User: What is the target, and where does the binder sit on it?

Reply: It is the heat shock protein HslJ from Capnocytophaga, possibly just one domain. The site includes a strand, an adjacent loop rich in greasy side chains and part of a helix. All structures and binding outcomes here are computed predictions, not assay measurements.

User: Here are the sequences. How do they meet?

Target: MKKIKLLLWSTVVVTLSACSSSSPEALEGSWQLTHIDGKPAATGTVLQLNLKDKKVNGNDGCNTFMGMIEKATDKELILSDLATSLMLCENMEQPDLFHAEIQKVKAYHITQKQLVLLDAQGQELLTFEKSTQR

Starting 85-residue minibinder: SLEELKEEIMERFGLTEEQFEELNEVFAEMIERQRREGPLTAEERAEYAARIAEIMGEDRPPLTPEEYQDMFQYFFNYYQLRQKQ

Backbone model:
Amino acid sequence: MKKIKLLLWSTVVVTLSACSSSSPEALEGSWQLTHIDGKPAATGTVLQLNLKDKKVNGNDGCNTFMGMIEKATDKELILSDLATSLMLCENMEQPDLFHAEIQKVKAYHITQKQLVLLDAQGQELLTFEKSTQR
Amino acid sequence: SLEELKEEIMERFGLTEEQFEELNEVFAEMIERQRREGPLTAEERAEYAARIAEIMGEDRPPLTPEEYQDMFQYFFNYYQLRQKQ
């Protein structure tokens, strides 16, 4: 009786470190919001990131908002001093939700034309596409 | 510099020194409130807008939405520059 040796299935766990663009310079520019918490967002919300001046600004669909980039690394994005102007629009649901979520941002992913902002647990908060607008 | 930005703000919006200082207090309060507690409520937005209108006075036209956004941007920059001092 010859026992058939079952050779161990060599599971090569290739941990693909998906180092998409590791440079925070990829954050630079204008970004149009497409999703909040995985749900489609209305058009009109724009985020602008200026890495040279460490500033964030944009429009939430109703108000101009301003803030600072406190930290930007290849994986981390920390924003501070976020504040809006005083306008009231007929529908404030998306502006208010956008600001509630952006305050949780601790990290990010960038793929080719998509920016995803994440909380400290890696949960997706906000998704943008690169704006071709000025 | 901080003094240069203050002078620019006063000239751009036609402010007295007293109006500048009062507006600076309102905007600083507004920015700090949002930092602590997130977005302003509708009531709070109306209250801040009314305080700004009172400071600007009745002898000029009401601020347009665009002018509110412009003033907010300038006073936000002044607030940030002051934090560095």

Reply: The binder's fourth helix lies along the target's strand from Thr64 to Met68. Its second and third helices meet the target's loop from Asp81 to Leu88. Each design is compared with the parent, the best one so far.

User: What happens with Leu40 to Phe and Gln80 to Arg in the binder?

Reply: The pair is predicted to diminish binding sharply. In the parent, loop residue Leu40 only grazes the target's Leu86, while Gln80, in the fourth helix, rests on the target's Met68 and hydrogen-bonds to its Asp81. The new complex cannot be modelled reliably, so neither swap can be singled out.

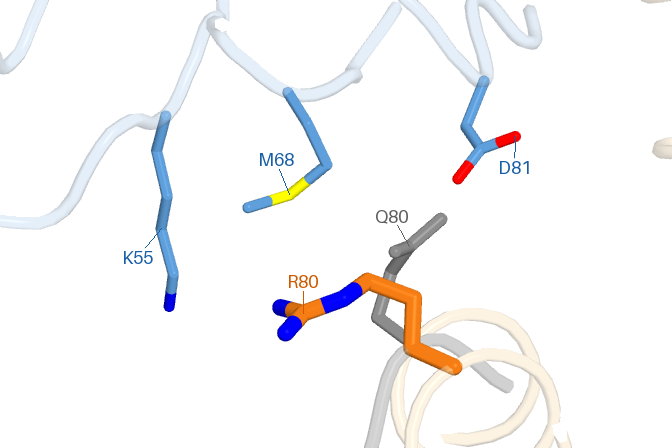
Gln80 to Arg near the target's Lys55, Met68 and Asp81, with the old side chain gray, the new one orange and target residues blue. Throughout, dashed lines are the polar contacts of just the one model drawn; only those that persist from model to model count as bonds in the text.

User: And Leu40 to Met with Gln69 to Met?

Reply: This design comes out far behind in the prediction. Met40 stays peripheral. Gln69, in the fourth helix, hydrogen-bonds to the target's Thr64 and Ser85, whereas Met69 merely leans on Thr64. Losing those bonds is a plausible cause, though the swaps come together.

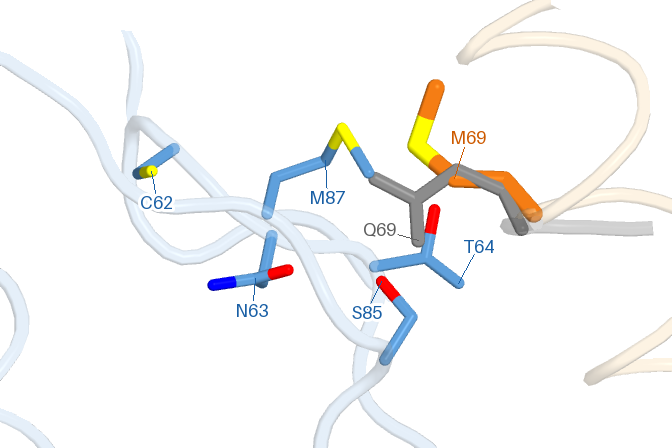
Gln69 to Met, with the target's Asn63, Thr64 and Ser85.

User: What about Gln34 to Leu alone?

Reply: It is expected to hurt badly. Gln34, in the second helix, touches the target's Ala83 and hydrogen-bonds to the backbone and side chain of its Thr84. Leucine cannot make such bonds, which may matter, but no dependable structure emerges to show it.

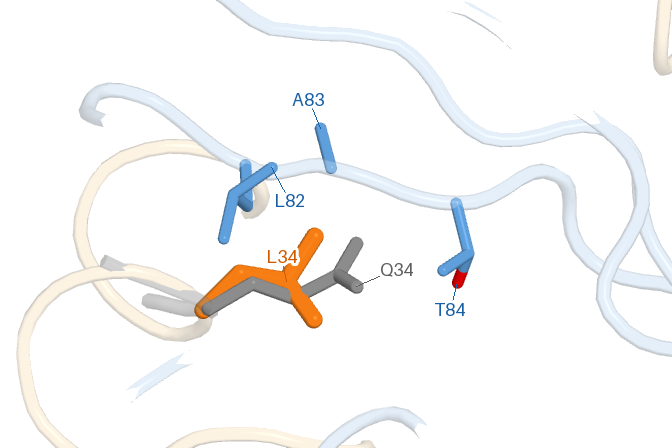
Gln34 to Leu, with the target's Leu82, Ala83 and Thr84.

User: How do Arg45 to Lys and Tyr68 to Gln fare?

Reply: They are predicted to strengthen binding, and this design becomes the parent. In the third helix, Lys45 keeps arginine's contact with the target's Leu86 and Leu88 but drops its hydrogen bonds to Thr84 and Ser85. In the fourth, Gln68 only brushes the target's Met87, where tyrosine sat firmly. The binder's Gln34 and Gln69 lose some hydrogen bonds too, so the contacts do not explain the gain.

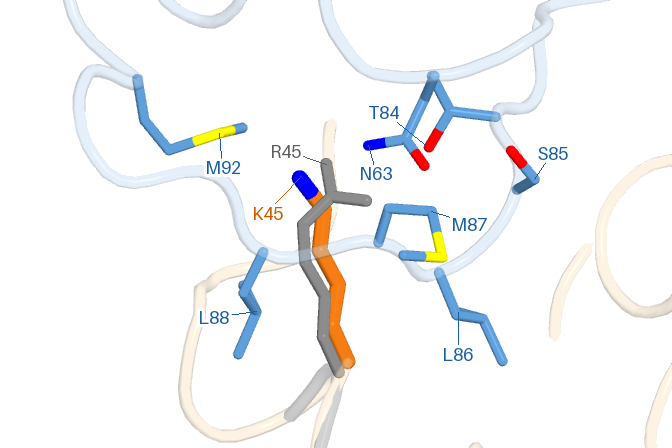
Arg45 to Lys, with the target's loop from Thr84 to Leu88.

User: What does Asn77 to Glu do?

Reply: Predicted binding is essentially unchanged, and the parent stays. Either side chain, on the fourth helix, hardly reaches the target's Lys55 and Met66. The added negative charge forms no salt bridge with that lysine.

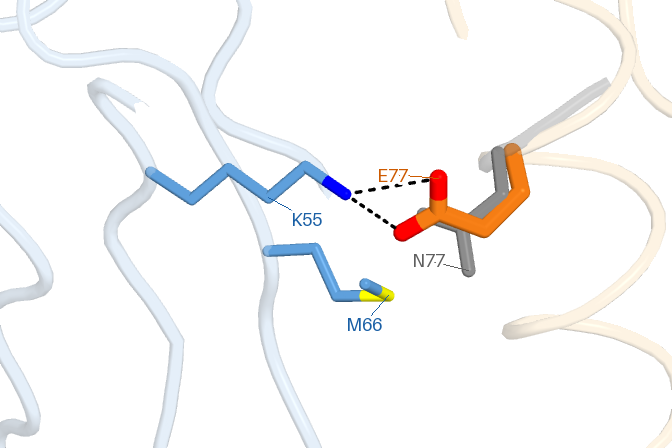
Asn77 to Glu, with the target's Lys55 and Met66.

User: Suppose we take Phe76 to Leu and Gln80 to Trp?

Reply: The predicted effect is strongly negative. Phe76, in the fourth helix, spans the target's Met66, Gly67 and Ala83, while the smaller leucine reaches only Met66. Trp80 lies against the target's Met66 and Met68 but gives up the Asp81 hydrogen bond. Either loss could contribute.

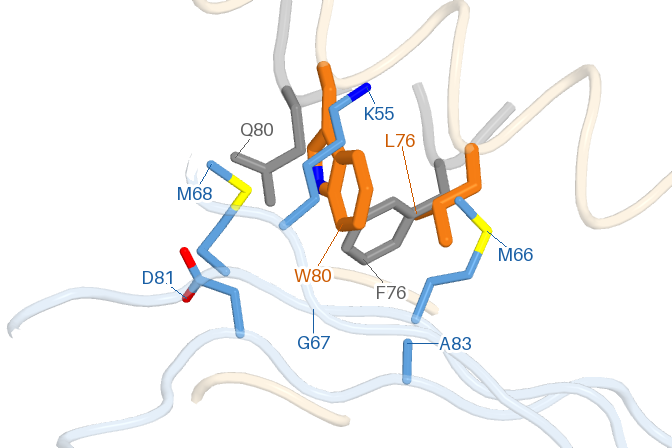
Gln80 to Trp and Phe76 to Leu, with the target's Met66, Met68, Asp81 and Ala83.

User: And Leu40 to Phe with Phe76 to Leu?

Reply: These are predicted to weaken binding severely. The modelled complex is too uncertain to read contacts from. Leucine may again cover too little of the target around Gly67 and Ala83, but Phe40 also appears in an earlier design with no reliable structure, so both are suspect.

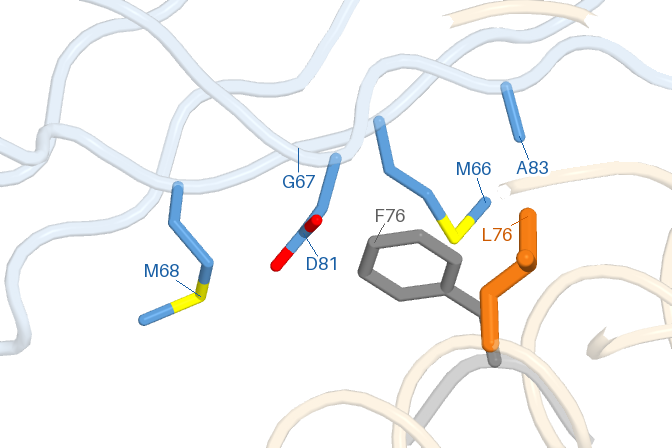
Phe76 to Leu, with the target's Met66, Gly67 and Ala83.

User: What about Gln80 to Tyr by itself?

Reply: It comes out behind in the prediction. Tyrosine keeps the contact with the target's Met68 but not the hydrogen bond to its Asp81. Glutamine's flexible amide probably suits that acidic neighbour better than a rigid ring.

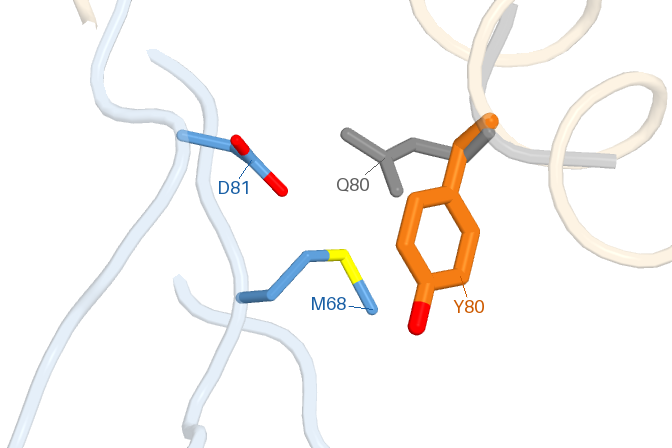
Gln80 to Tyr, with the target's Met68 and Asp81.

User: How about Gln69 to Asn and Phe76 to Tyr?

Reply: This design is predicted to boost binding and takes over as parent. The parent's Gln69 bonds to the backbone of the target's Cys62, while the shorter Asn69 bonds to the Thr64 backbone and Ser85. Tyr76 keeps phenylalanine's footprint, and its hydroxyl allows a new hydrogen bond to the target's Asp81 backbone. Both look useful, though their shares cannot be separated.

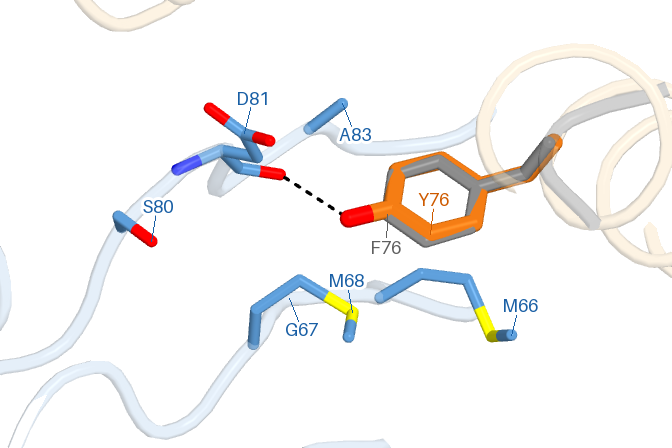
Phe76 to Tyr, with the target's Met66, Gly67, Asp81 and Ala83.

User: What follows from Lys45 to Arg and Tyr76 to Leu?

Reply: The pair is expected to hurt a great deal. Arg45 regains its bonds to the target's Thr84 and Ser85 but leaves Leu88. Leu76 touches only the target's Met66, losing Gly67, Ala83 and the Asp81 bond. The binder's Phe72 also loses contact with the target's strand, which suggests the ring at 76 helps seat the fourth helix.

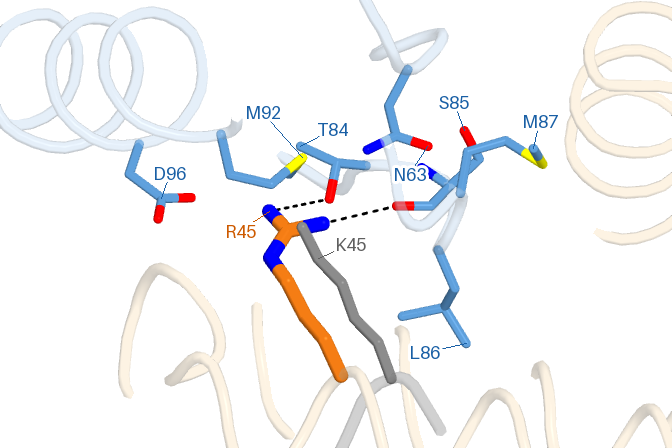
Lys45 to Arg, with the target's Thr84, Ser85 and Leu86.

User: And Met30 to Ser?

Reply: The predicted effect is positive, making this the new parent. Met30, in the second helix, presses on the target's Leu86, which serine scarcely reaches. The binder's Ile31 now meets the target's Ala83, so removing bulk may let the helix settle more closely there.

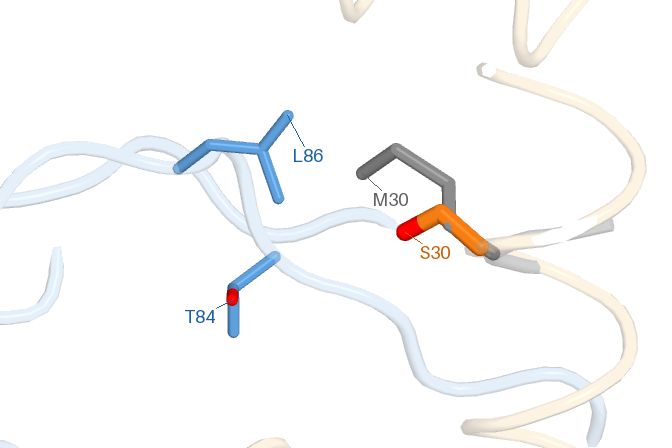
Met30 to Ser, with the target's Thr84 and Leu86.

User: What about Gln34 to Tyr with Tyr76 to Thr?

Reply: The design falls far behind in the prediction. Tyr34 trades the bond to the target's Thr84 backbone for one to His99, and also reaches Leu82 and Gln103. Thr76 keeps only the target's Met66, losing Ala83 and the Asp81 bond, and the binder's Asn69 lets go of the Thr64 backbone. Losing the ring at 76 is the likelier cause, given the leucine designs.

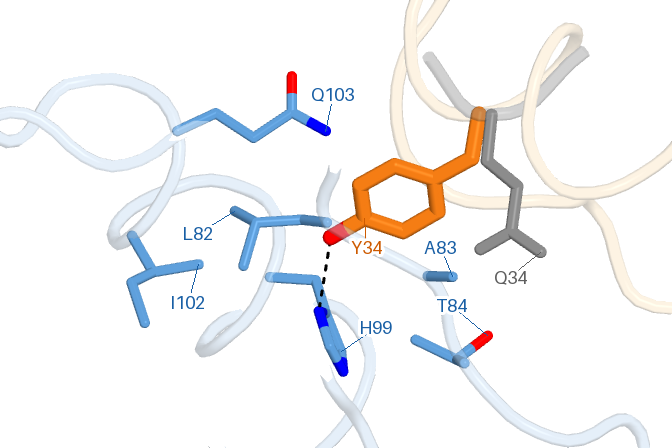
Gln34 to Tyr, with the target's Leu82, Thr84, His99 and Gln103.

User: And Asn69 to Ala with Tyr76 to Phe?

Reply: Together they are predicted to weaken binding. Alanine cannot make asparagine's bonds to the target's Thr64 and Ser85. Phe76 still covers the hydrophobic patch but lacks the hydroxyl for the target's Asp81 backbone. This supports the value of those polar contacts without showing which matters more.

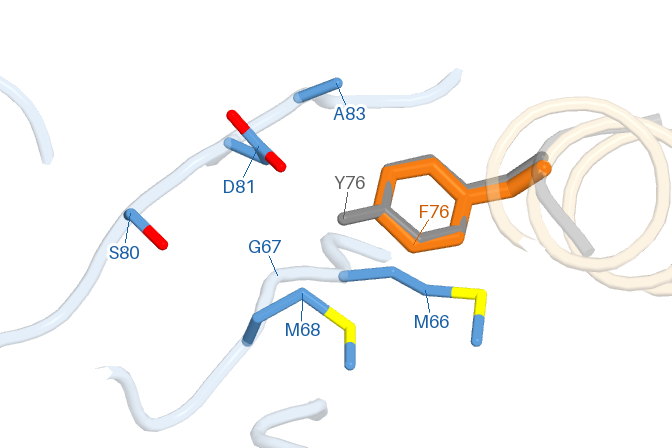
Tyr76 to Phe, with the target's Met66, Gly67, Asp81 and Ala83.

User: How does Gln34 to Tyr do alongside Lys45 to Leu?

Reply: It comes out about level in the prediction, so the parent stays. Tyr34 hydrogen-bonds to the target's His99 and Gln103, and Leu45 nestles against its Leu86, Met87 and Leu88. The binder's Ala42 and Gln80 lose their contacts, perhaps offsetting those gains. Tyr34 is tolerated here, which points further to Thr76 in the earlier drop.

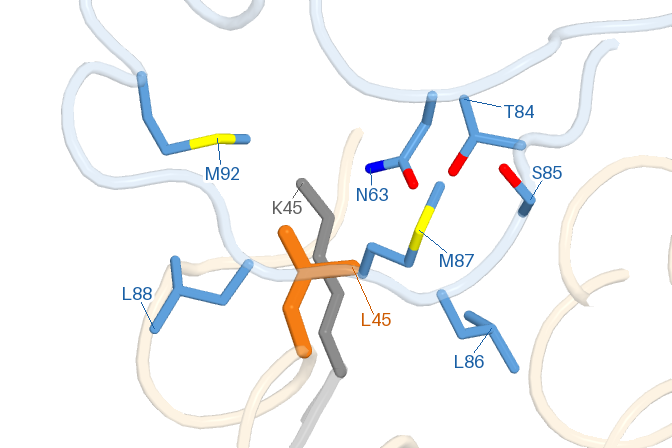
Lys45 to Leu, with the target's Leu86, Met87 and Leu88.

User: What about Arg35 to Lys with Lys45 to Leu?

Reply: The predicted effect is neutral, and neither swap is kept. Lys35, in the second helix, preserves arginine's salt bridge with the target's Asp81. Leu45 touches the target's Leu86 and Leu88 just as lysine does, suggesting that carbon contact matters more than charge at 45.

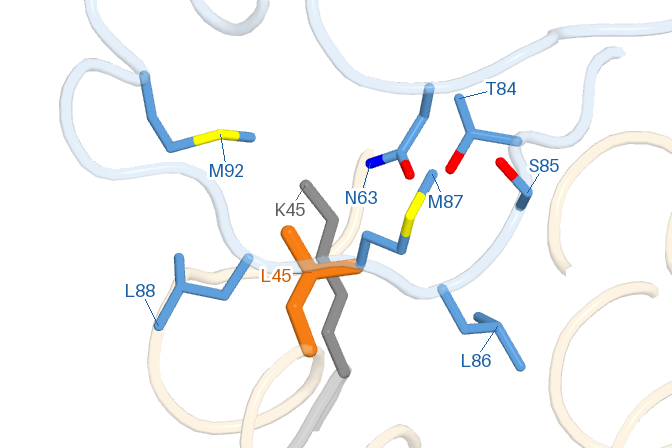
Lys45 to Leu, with the target's Leu86 and Leu88.

User: And Gly38 to Asn with Ala42 to Trp?

Reply: They are expected to make little difference, so the parent stands. Loop residue Asn38 adds hydrogen bonds to the target's Leu82 backbone and Gln103, which glycine only skims. Trp42, in the third helix, meets the target's Leu88 as alanine does, while the binder's Lys45 loses Leu86. Extra bonds and bulk bring no evident net gain.

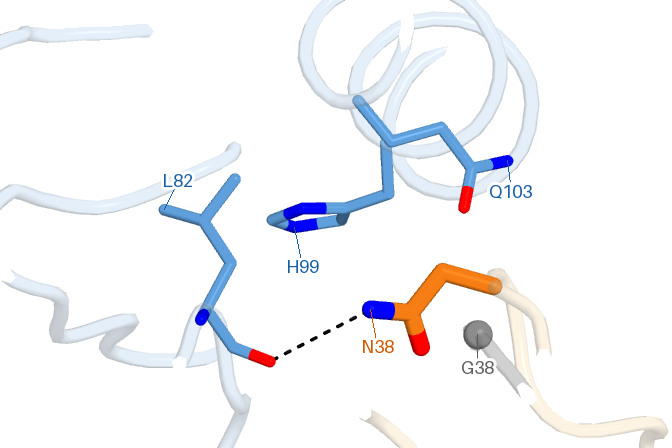
Gly38 to Asn, with the target's Leu82, His99 and Gln103.

User: What happens with Ser30 to Leu and Gln80 to Phe?

Reply: This is predicted to diminish binding. Leu30 restores contact with the target's Leu86, but the binder's Ile31 leaves Ala83, reversing the change seen with serine. Phe80 touches the target's Met68 and Asp81 without a hydrogen bond. Both echo earlier patterns, and either could be responsible.

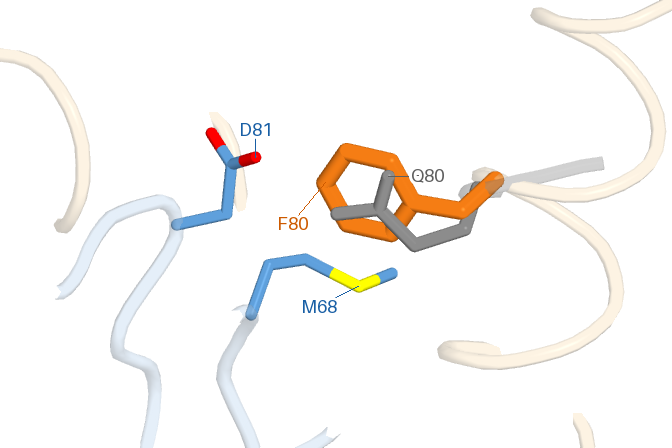
Gln80 to Phe, with the target's Met68 and Asp81.

User: And Arg35 to Lys on its own?

Reply: Predicted binding holds about steady, and the parent remains. Both side chains form the salt bridge with the target's Asp81, so either positive group seems to serve.

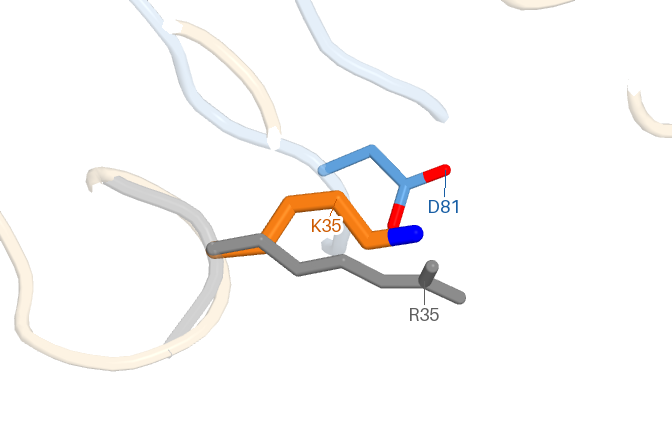
Arg35 to Lys, with the target's Asp81.

User: Which design is best overall?

Reply: The one carrying Met30 to Ser, Arg45 to Lys, Tyr68 to Gln, Gln69 to Asn and Phe76 to Tyr. It comes out far ahead of the start in the prediction, with a confidently modelled interface.

Its sequence: SLEELKEEIMERFGLTEEQFEELNEVFAESIERQRREGPLTAEEKAEYAARIAEIMGEDRPPLTPEEQNDMFQYFYNYYQLRQKQ

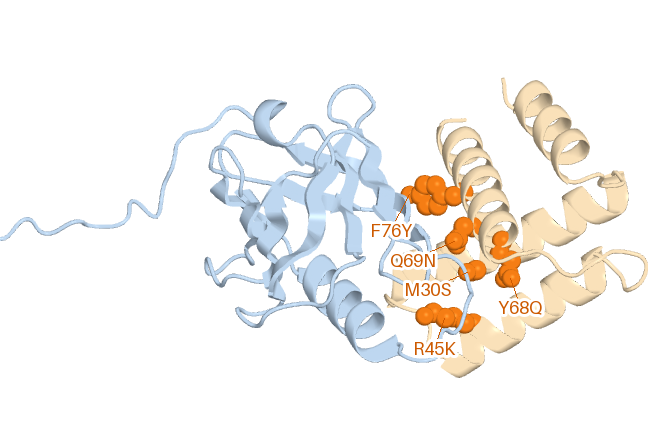
The whole final complex, with the target pale blue, the binder pale orange and side chains that differ from the start as orange spheres.

User: So what does this target want from a binder?

Reply: The predictions favor a fourth helix that combines aromatic rings with well-placed polar groups. The binder's Phe72, never swapped, bridges the target's strand and loop. Position 76 favors a ring over the target's Met66 and Ala83, with tyrosine also reaching the Asp81 backbone. Asparagine at 69 suits the target's Thr64 and Ser85, and glutamine at 80 suits its Met68 and Asp81.

On the other helices, they favor a small residue at 30 and a hydrogen-bonding one at 34, either glutamine or apparently tyrosine. Arginine or lysine at 35 pairs with the target's Asp81, and lysine or leucine at 45 covers its Leu86 and Leu88.

They argue against leucine at 34, leucine or threonine at 76, methionine or alanine at 69, and aromatic residues at 80, though much of that evidence comes from paired swaps. Phenylalanine at 40 is also suspect. Despite the site's greasy side chains, the predictions favor keeping hydrogen-bonding groups at 34, 69 and 80 over adding hydrophobic bulk.